User: The target is Bacillus serine acetyltransferase: MSSRLNEIMKNDFARYSTNYNMKNFVSLFIKNKGFRYTYILRKCNFYFTNNKKIMFNIYRLILKRYQVKFGLEIPYETKIGDGIYIGHIGGIVVNGKSKIGKNVNILNGVLLGYEPRGKRKGCPTIGDKVWIGSHAVIVGNVAIGNNVVIAPNSFVNFDVPNNSVVFGNPAKVISNKNATESYVNNAIQ

The starting minibinder is: DEEERYDKLADALVDALESGASPEEIAKALRAIRDSGDPDITVLILDILAGQNKADAVVEIAEQL

The predicted pose of the binder on its target:
């Protein structure tokens, strides 16, 4: 395993548990569906980006089966920073052209969606240290800043500044320098 | 329920790994997880173990599967 892939795996693990070792890794992998999906996703992306066709096709098939089993759609080509946390499985849909920063939490039912028309045409860019609550919808070429909480059921089709709490439909934005405190736990450096 | 069963199977595998159980005992724990309806889990766990410098153990375990 490459040193960068190994670093990513350690950083993802750290979001769930404190004592990195083989036993705790295996335990988390078996018990936590979000972490298991993330492991498969990271491997598939690694083999894709390094043109390892045989291993890529093996992991792509495995990822596809877990997508169906867990009700998750985060494509292997999605650019995802270290320390991704999937809190609950089910109903997550991420367009693969989305960009996701470090220390992001994605809960069940989240949509990171494509906007086909106008000045917001495209997919979201999510910053670092962002908590995306259950069934939140973020669509279009919008920038979500750093240290942001997107409350459950929020609809966001606009840029969100750093240090914000976002809630509702229509969504409102409140400045908060401690927005993700107690929400984004075990953040990696 | 299925979640509780998976947790028990995970605990059994981790206990086997921690206690230095034989390759046959580890393979038995892996087969139990696989047989619970997750056909990919064994190859994924073996891949994890291989990545942790356990290549010789992985070969021995795979021979028992």
């Amino acid at each position: 395993m490459s040193s960068r892939l190994n670093e990513i795996m350690k950083n993802d693990f750290a979001r769930y548990s404190t004592n990195y070792n083989m036993k705790n890794f295996v335990s988390l992998f078996i018990k936590n569906k979000g972490f298991r999906y993330t492991y498969i996703l990271r491997k598939c992306n690694f083999y894709f980006t390094n043109n390892k066709k045989i291993m890529f096709n093996i992991y792509r098939l495995i990822l596809k089966r877990y997508q169906v089993k867990f009700g998750l759609e985060i494509p292997y080509e999605t650019k995802i920073g270290d320390g991704i946390y999937i809190g609950h499985i089910g109903g997550i849909v991420v367009n693969g052209k989305s960009k996701i920063g470090k220390n992001v939490n994605i809960l069940n039912g989240v949509l990171l969606g494509y906007e086909p028309r106008g000045k917001r045409k495209g997919c979201p860019t999510i910053g670092d240290k962002v908590w995306i609550g259950s069934h939140a919808v973020i669509v279009g070429n919008v920038a979500i800043g750093n240290n942001v909480v997107i409350a459950p059921n929020s609809f966001v089709n606009f840029d969100v500044p750093n240090n914000s709490v976002v809630f509702g439909n229509p969504a409102k934005v409140i400045s908060n320098k401690n927005a993700t405190e107690s929400y984004v736990n075990n953040a990696i450096q | 329920d299925e979640e509780e069963r998976y947790d028990k199977l995970a605990d059994a595998l981790v206990d086997a790994l921690e206690s230095g159980a034989s390759p046959e005992e580890i393979a038995k724990a892996l087969r139990a997880i696989r047989d619970s309806g997750d056909p990919d889990i064994t190859v994924l766990i073996l891949d994890i173990l291989a990545g942790q410098n356990k290549a010789d153990a992985v070969v021995e375990i795979a021979e028992q599967l």

Advisor: Every structure and binding outcome here comes from computation, not experiment.

User: What does the binder change p.Leu17Met + p.Leu44Lys do?

Advisor: Leu17 grazes target Met22 and Val26, while Leu44, in helix 3, nestles among target Phe29, Ile40, Tyr59, Ile62 and Tyr66. The pair ranks far worse, and no reliable pose emerges. Burying lysine's charge in a hydrophobic pocket is the likely problem, though neither change is isolated.

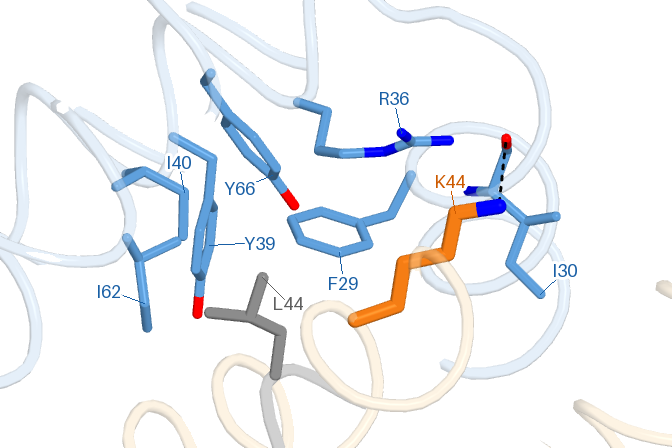
The p.Leu44Lys site, old side chain gray and new orange, with target residues including Phe29, Ile40 and Tyr66 in blue. The close-ups each come from a single predicted structure, whose polar contacts are dashed; some don't hold up in repeat predictions, and the text doesn't count them.

User: And p.Asp11Ser + p.Val14Ala + p.Leu49Tyr?

Advisor: In helix 1, Asp11 forms a salt bridge with target Lys31, and Val14 meets target Lys23 and Ser27. Leu49, in helix 3, touches target Met22. Predicted affinity decreases sharply. Ser11 loses the bridge, Ala14 contacts target Ser27, Ile30 and Lys31, and Tyr49 keeps its partner. The lost charge pair may explain part of the drop.

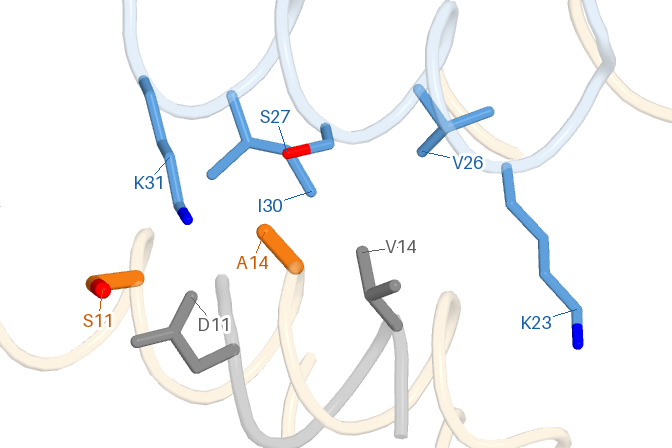
Changes p.Asp11Ser + p.Val14Ala near target Lys23, Ser27 and Lys31.

User: What about p.Ile45Gln?

Advisor: Ile45, in helix 3, rests against target Phe29 and Ile30. This trial ranks far worse, with no trustworthy bound arrangement. A polar amide probably suits that greasy surface poorly.

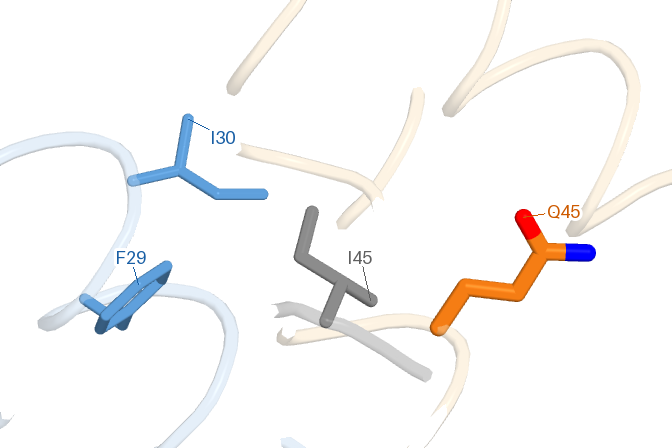
The p.Ile45Gln variant laid onto the earlier pose, beside target Phe29 and Ile30.

User: How does p.Asp7Gln fare?

Advisor: Asp7, in helix 1, only brushes target Lys31. The change is predicted to be damaging. Gln7 lies against that lysine, but the added contact may not repay what is lost by replacing a short, acidic side chain.

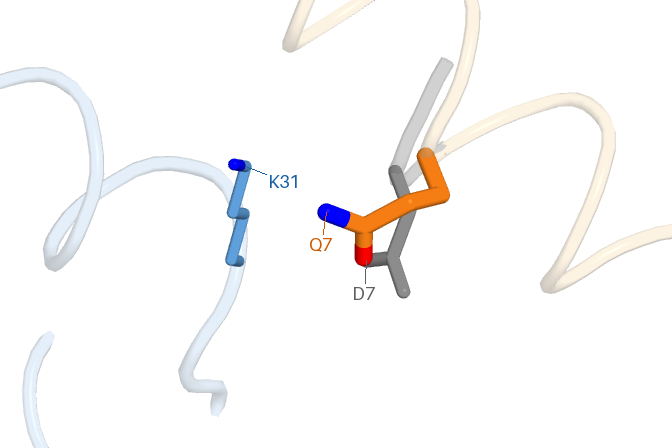
Change p.Asp7Gln beside target Lys31.

User: And p.Tyr6Ile + p.Asp38Trp?

Advisor: Tyr6, in helix 1, touches target Ile30. Loop residue Asp38 bridges to target Arg36 and Lys69 and hydrogen-bonds to target Tyr66. The result is a large decrease in predicted affinity. Ile6 keeps its partner, but Trp38 loses all those polar links, plausibly a major cost beside this basic patch.

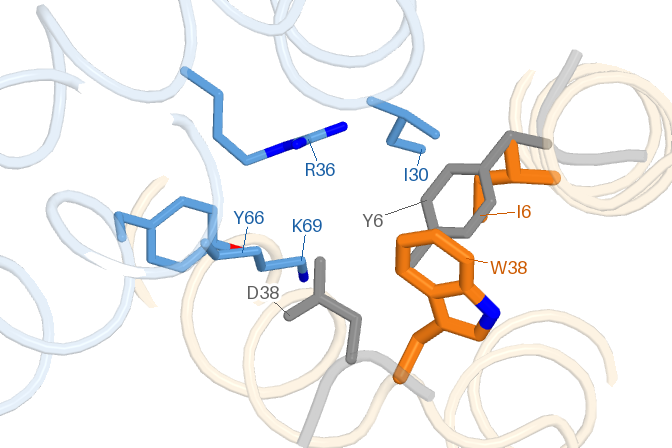
Changes p.Tyr6Ile + p.Asp38Trp with target Ile30, Arg36, Tyr66 and Lys69.

User: What happens with p.Asp7Asn + p.Glu18Asp + p.Ile48Val?

Advisor: Asp7 skims target Lys31, Glu18 in helix 1 touches target Lys23, and Ile48 in helix 3 meets target Phe25, Phe29 and Tyr39. The combination ranks better and becomes the current lead. Asn7 settles against target Lys31, Asp18 adds a salt bridge to target Lys23, and Val48 keeps the aromatic contacts. Binder Gln52 also gains a hydrogen bond to target Tyr20. The new polar links may help, but no single change can take the credit.

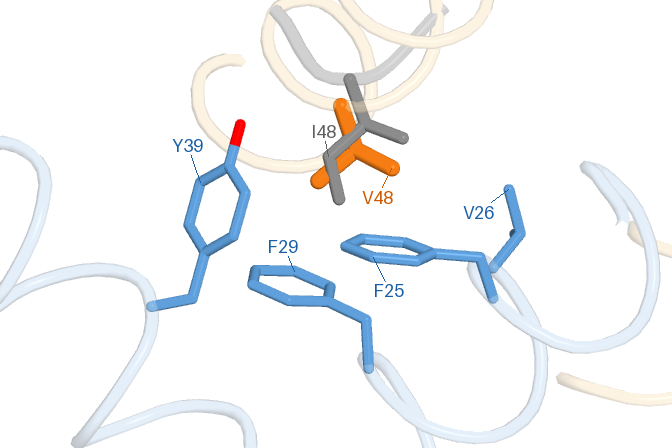
Change p.Ile48Val among target Phe25, Val26, Phe29 and Tyr39.

User: On that lead, what does p.Val48Lys + p.Leu49Tyr do?

Advisor: Val48 sits in the aromatic cluster, with Leu49 against target Met22. Together the changes are predicted to be severely damaging. Lys48 touches target Met22 and Phe25 but leaves the other rings, and Tyr49 has no lasting partner. A charge probably fits the cluster badly, though tyrosine may contribute too.

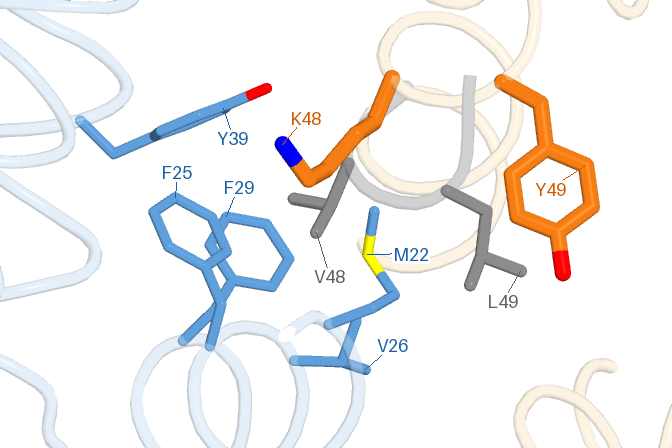
Changes p.Val48Lys + p.Leu49Tyr near target Met22, Phe25, Phe29 and Tyr39.

User: And p.Leu44Ile?

Advisor: Leu44 fills the pocket lined by target Phe29, Ile40, Tyr59, Ile62 and Tyr66. The variant ranks far worse than the current lead. Ile44 trades target Tyr66 for target Tyr39, which loses its hydrogen bond to binder Asp47. Branching nearer the backbone seems to upset the fit despite the similar chemistry.

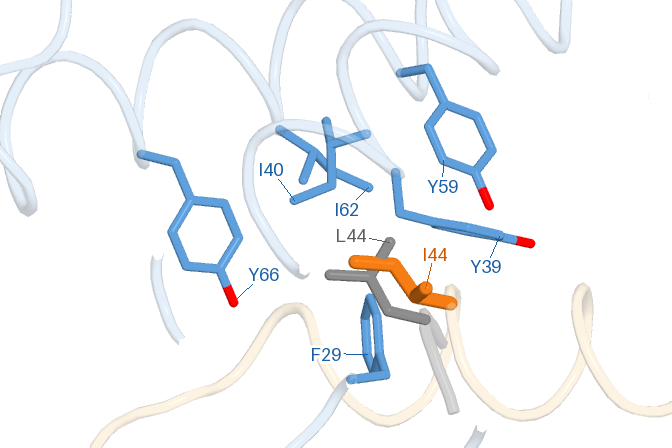
Change p.Leu44Ile amid target Phe29, Tyr39, Tyr59 and Tyr66.

User: What about p.Val43Phe + p.Asn53Gly?

Advisor: Neither Val43, in helix 3, nor Asn53, in a loop, holds a consistent target contact. Predicted affinity increases, and both changes join the current lead. Phe43 reaches target Ile58, Tyr59 and Ile62, while Gly53 stays unengaged. Covering more hydrophobic surface is a likely benefit, although glycine could also ease the loop.

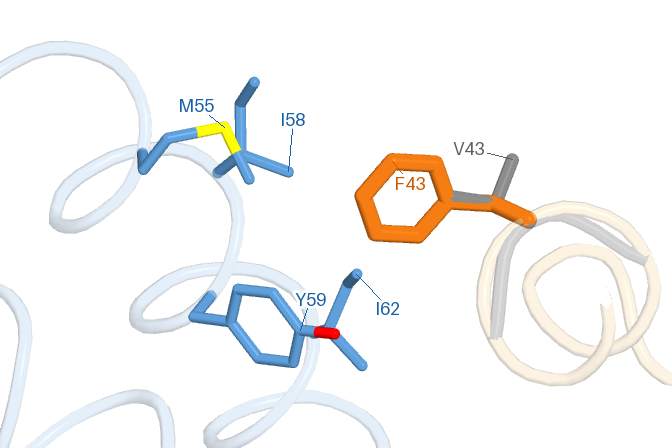
Change p.Val43Phe facing target Met55, Ile58, Tyr59 and Ile62.

User: How does p.Ile41Gly compare?

Advisor: Ile41, in helix 3, lightly touches target Phe29, Arg36 and Tyr66. The trial ranks worse. Gly41 gives up even those contacts, and its flexibility may weaken the helix.

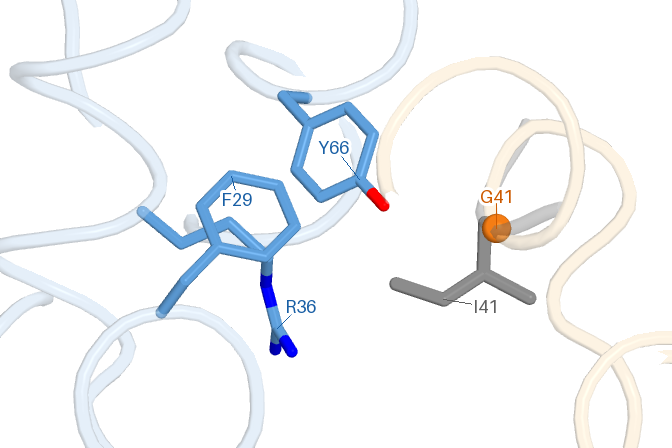
Change p.Ile41Gly near target Phe29, Arg36 and Tyr66.

User: And p.Val14Thr?

Advisor: Val14 lies against target Lys23 and Ser27. The change is predicted to be tolerated, ranking about level, and the current lead keeps valine. Thr14 retains both contacts and adds target Val26. Its similar shape probably suffices on this partly polar surface.

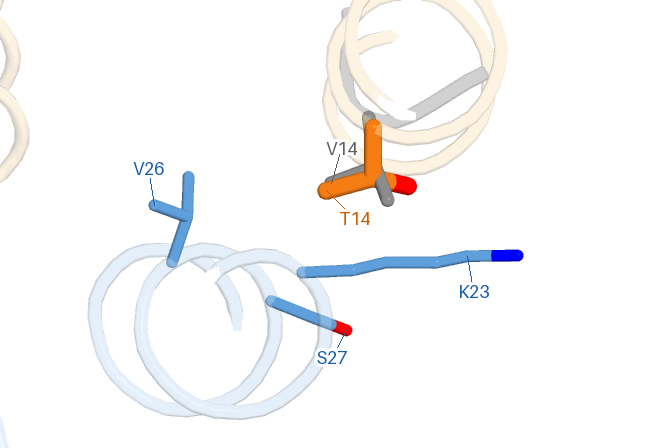
Change p.Val14Thr beside target Lys23, Val26 and Ser27.

User: What does p.Val48Ala do?

Advisor: Val48 contacts target Phe25, Phe29 and Tyr39. Predicted affinity decreases. Ala48 keeps only the tyrosine, adding a backbone hydrogen bond to it. A methyl group appears too small to span the cluster.

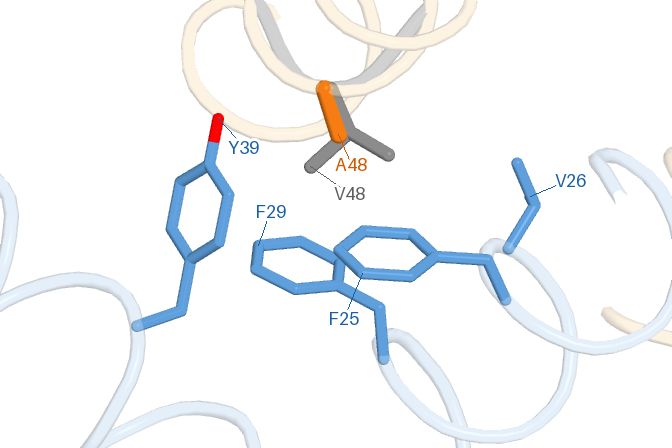
Change p.Val48Ala with target Phe25, Phe29 and Tyr39.

User: And the combination p.Leu44Ile + p.Val48Ala?

Advisor: Leu44 and Val48 occupy adjoining hydrophobic sites that share target Phe29. The pair ranks worse than the current lead. Ile44 again exchanges target Tyr66 for Tyr39, Ala48 touches only target Phe25, and binder Asp47 loses its bond to target Tyr39. Shrinking the neighbor apparently does not restore the fit.

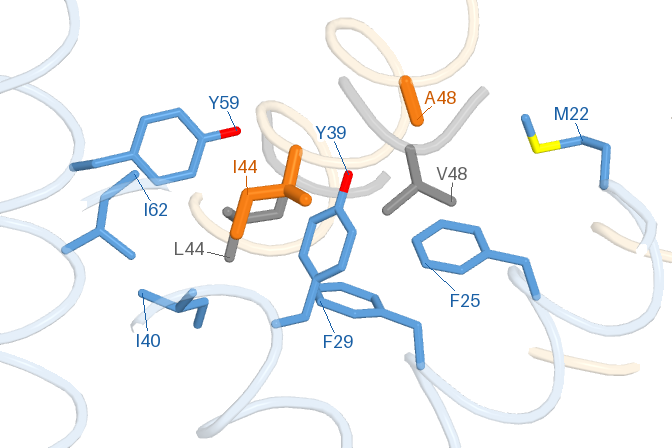
Changes p.Leu44Ile + p.Val48Ala among target Phe25, Phe29, Tyr39 and Tyr59.

User: What about p.Val48Phe?

Advisor: Val48 is still framed by target Phe25, Phe29 and Tyr39. This change is predicted to be damaging. Phe48 swaps target Phe29 for Val26, while binder Asp47 and Gln52 lose hydrogen bonds to target Tyr39 and Tyr20, respectively. The ring may be too bulky to leave its neighbors in place.

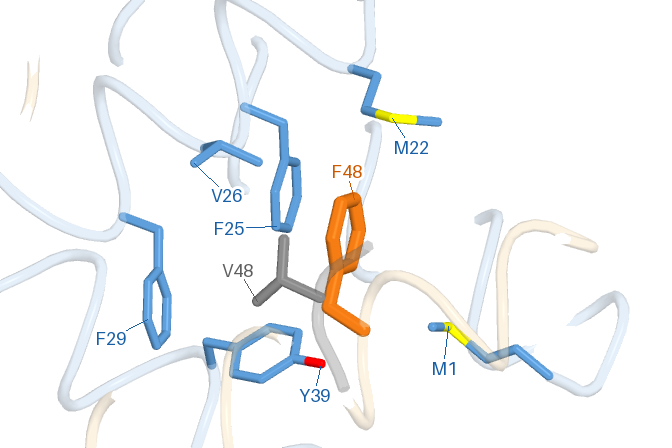
Change p.Val48Phe near target Phe25, Val26, Phe29 and Tyr39.

User: How does p.Leu13Phe fare?

Advisor: Leu13, in helix 1, just reaches target Ile30. The change is predicted to be advantageous and enters the current lead. Phe13 presses against target Val26 and Ile30. That isoleucine also gains contact with binder Ile33 and a backbone hydrogen bond with binder Tyr6, although binder Leu17 leaves target Met22. The larger side chain probably fills spare room.

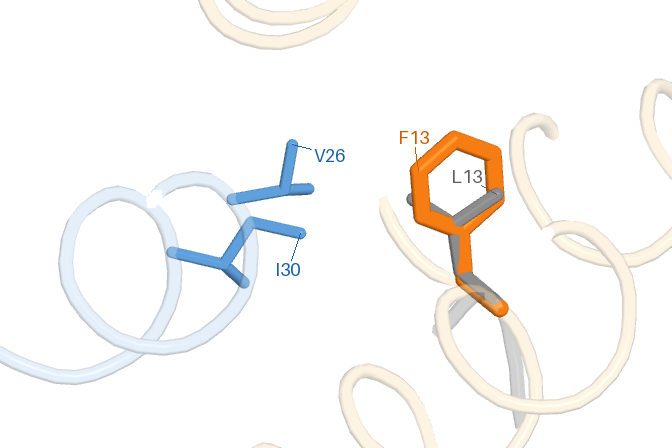
Change p.Leu13Phe beside target Val26 and Ile30.

User: Which design is best overall, and what does this target want?

Advisor: The best carries p.Asp7Asn + p.Leu13Phe + p.Glu18Asp + p.Val43Phe + p.Ile48Val + p.Asn53Gly. It ranks far better than the start, with a confidently predicted interface.

Its sequence is: DEEERYNKLADAFVDALDSGASPEEIAKALRAIRDSGDPDITFLILDVLAGQGKADAVVEIAEQL

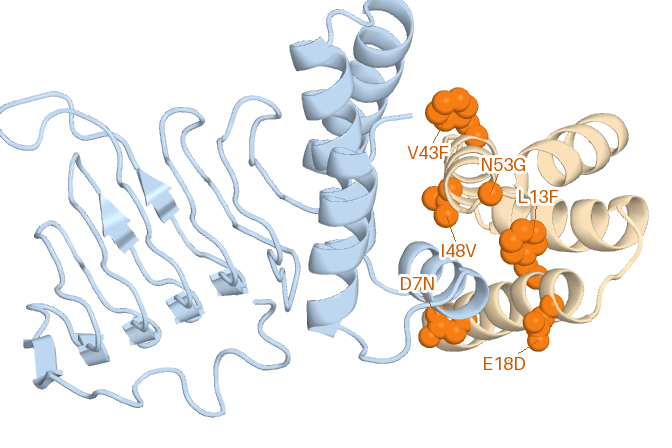
The final complex, target pale blue and binder pale orange, with side chains that differ from the start as orange spheres.

The predictions favor a closely fitted hydrophobic core on binder helix 3: leucine at 44, isoleucine at 45 and a medium aliphatic residue such as valine at 48, all around target Phe29. Phenylalanine extends that core at binder position 13, and probably helps at 43.

Around it, they favor acidic binder residues facing the target's positive charges: Asp11, Asp18, Asp38, Asp40 and Asp47 pair with target Lys31, Lys23, Lys69, Arg65 and Lys43, respectively, though no trial isolates these bridges. Binder position 14 accepts valine or threonine.

They argue against polar or charged residues in the binder's contact core, isoleucine at 44, alanine or phenylalanine at 48, glycine at 41 and glutamine at 7. Tryptophan at 38 and tyrosine at 49 are suspect, but appear only alongside other changes.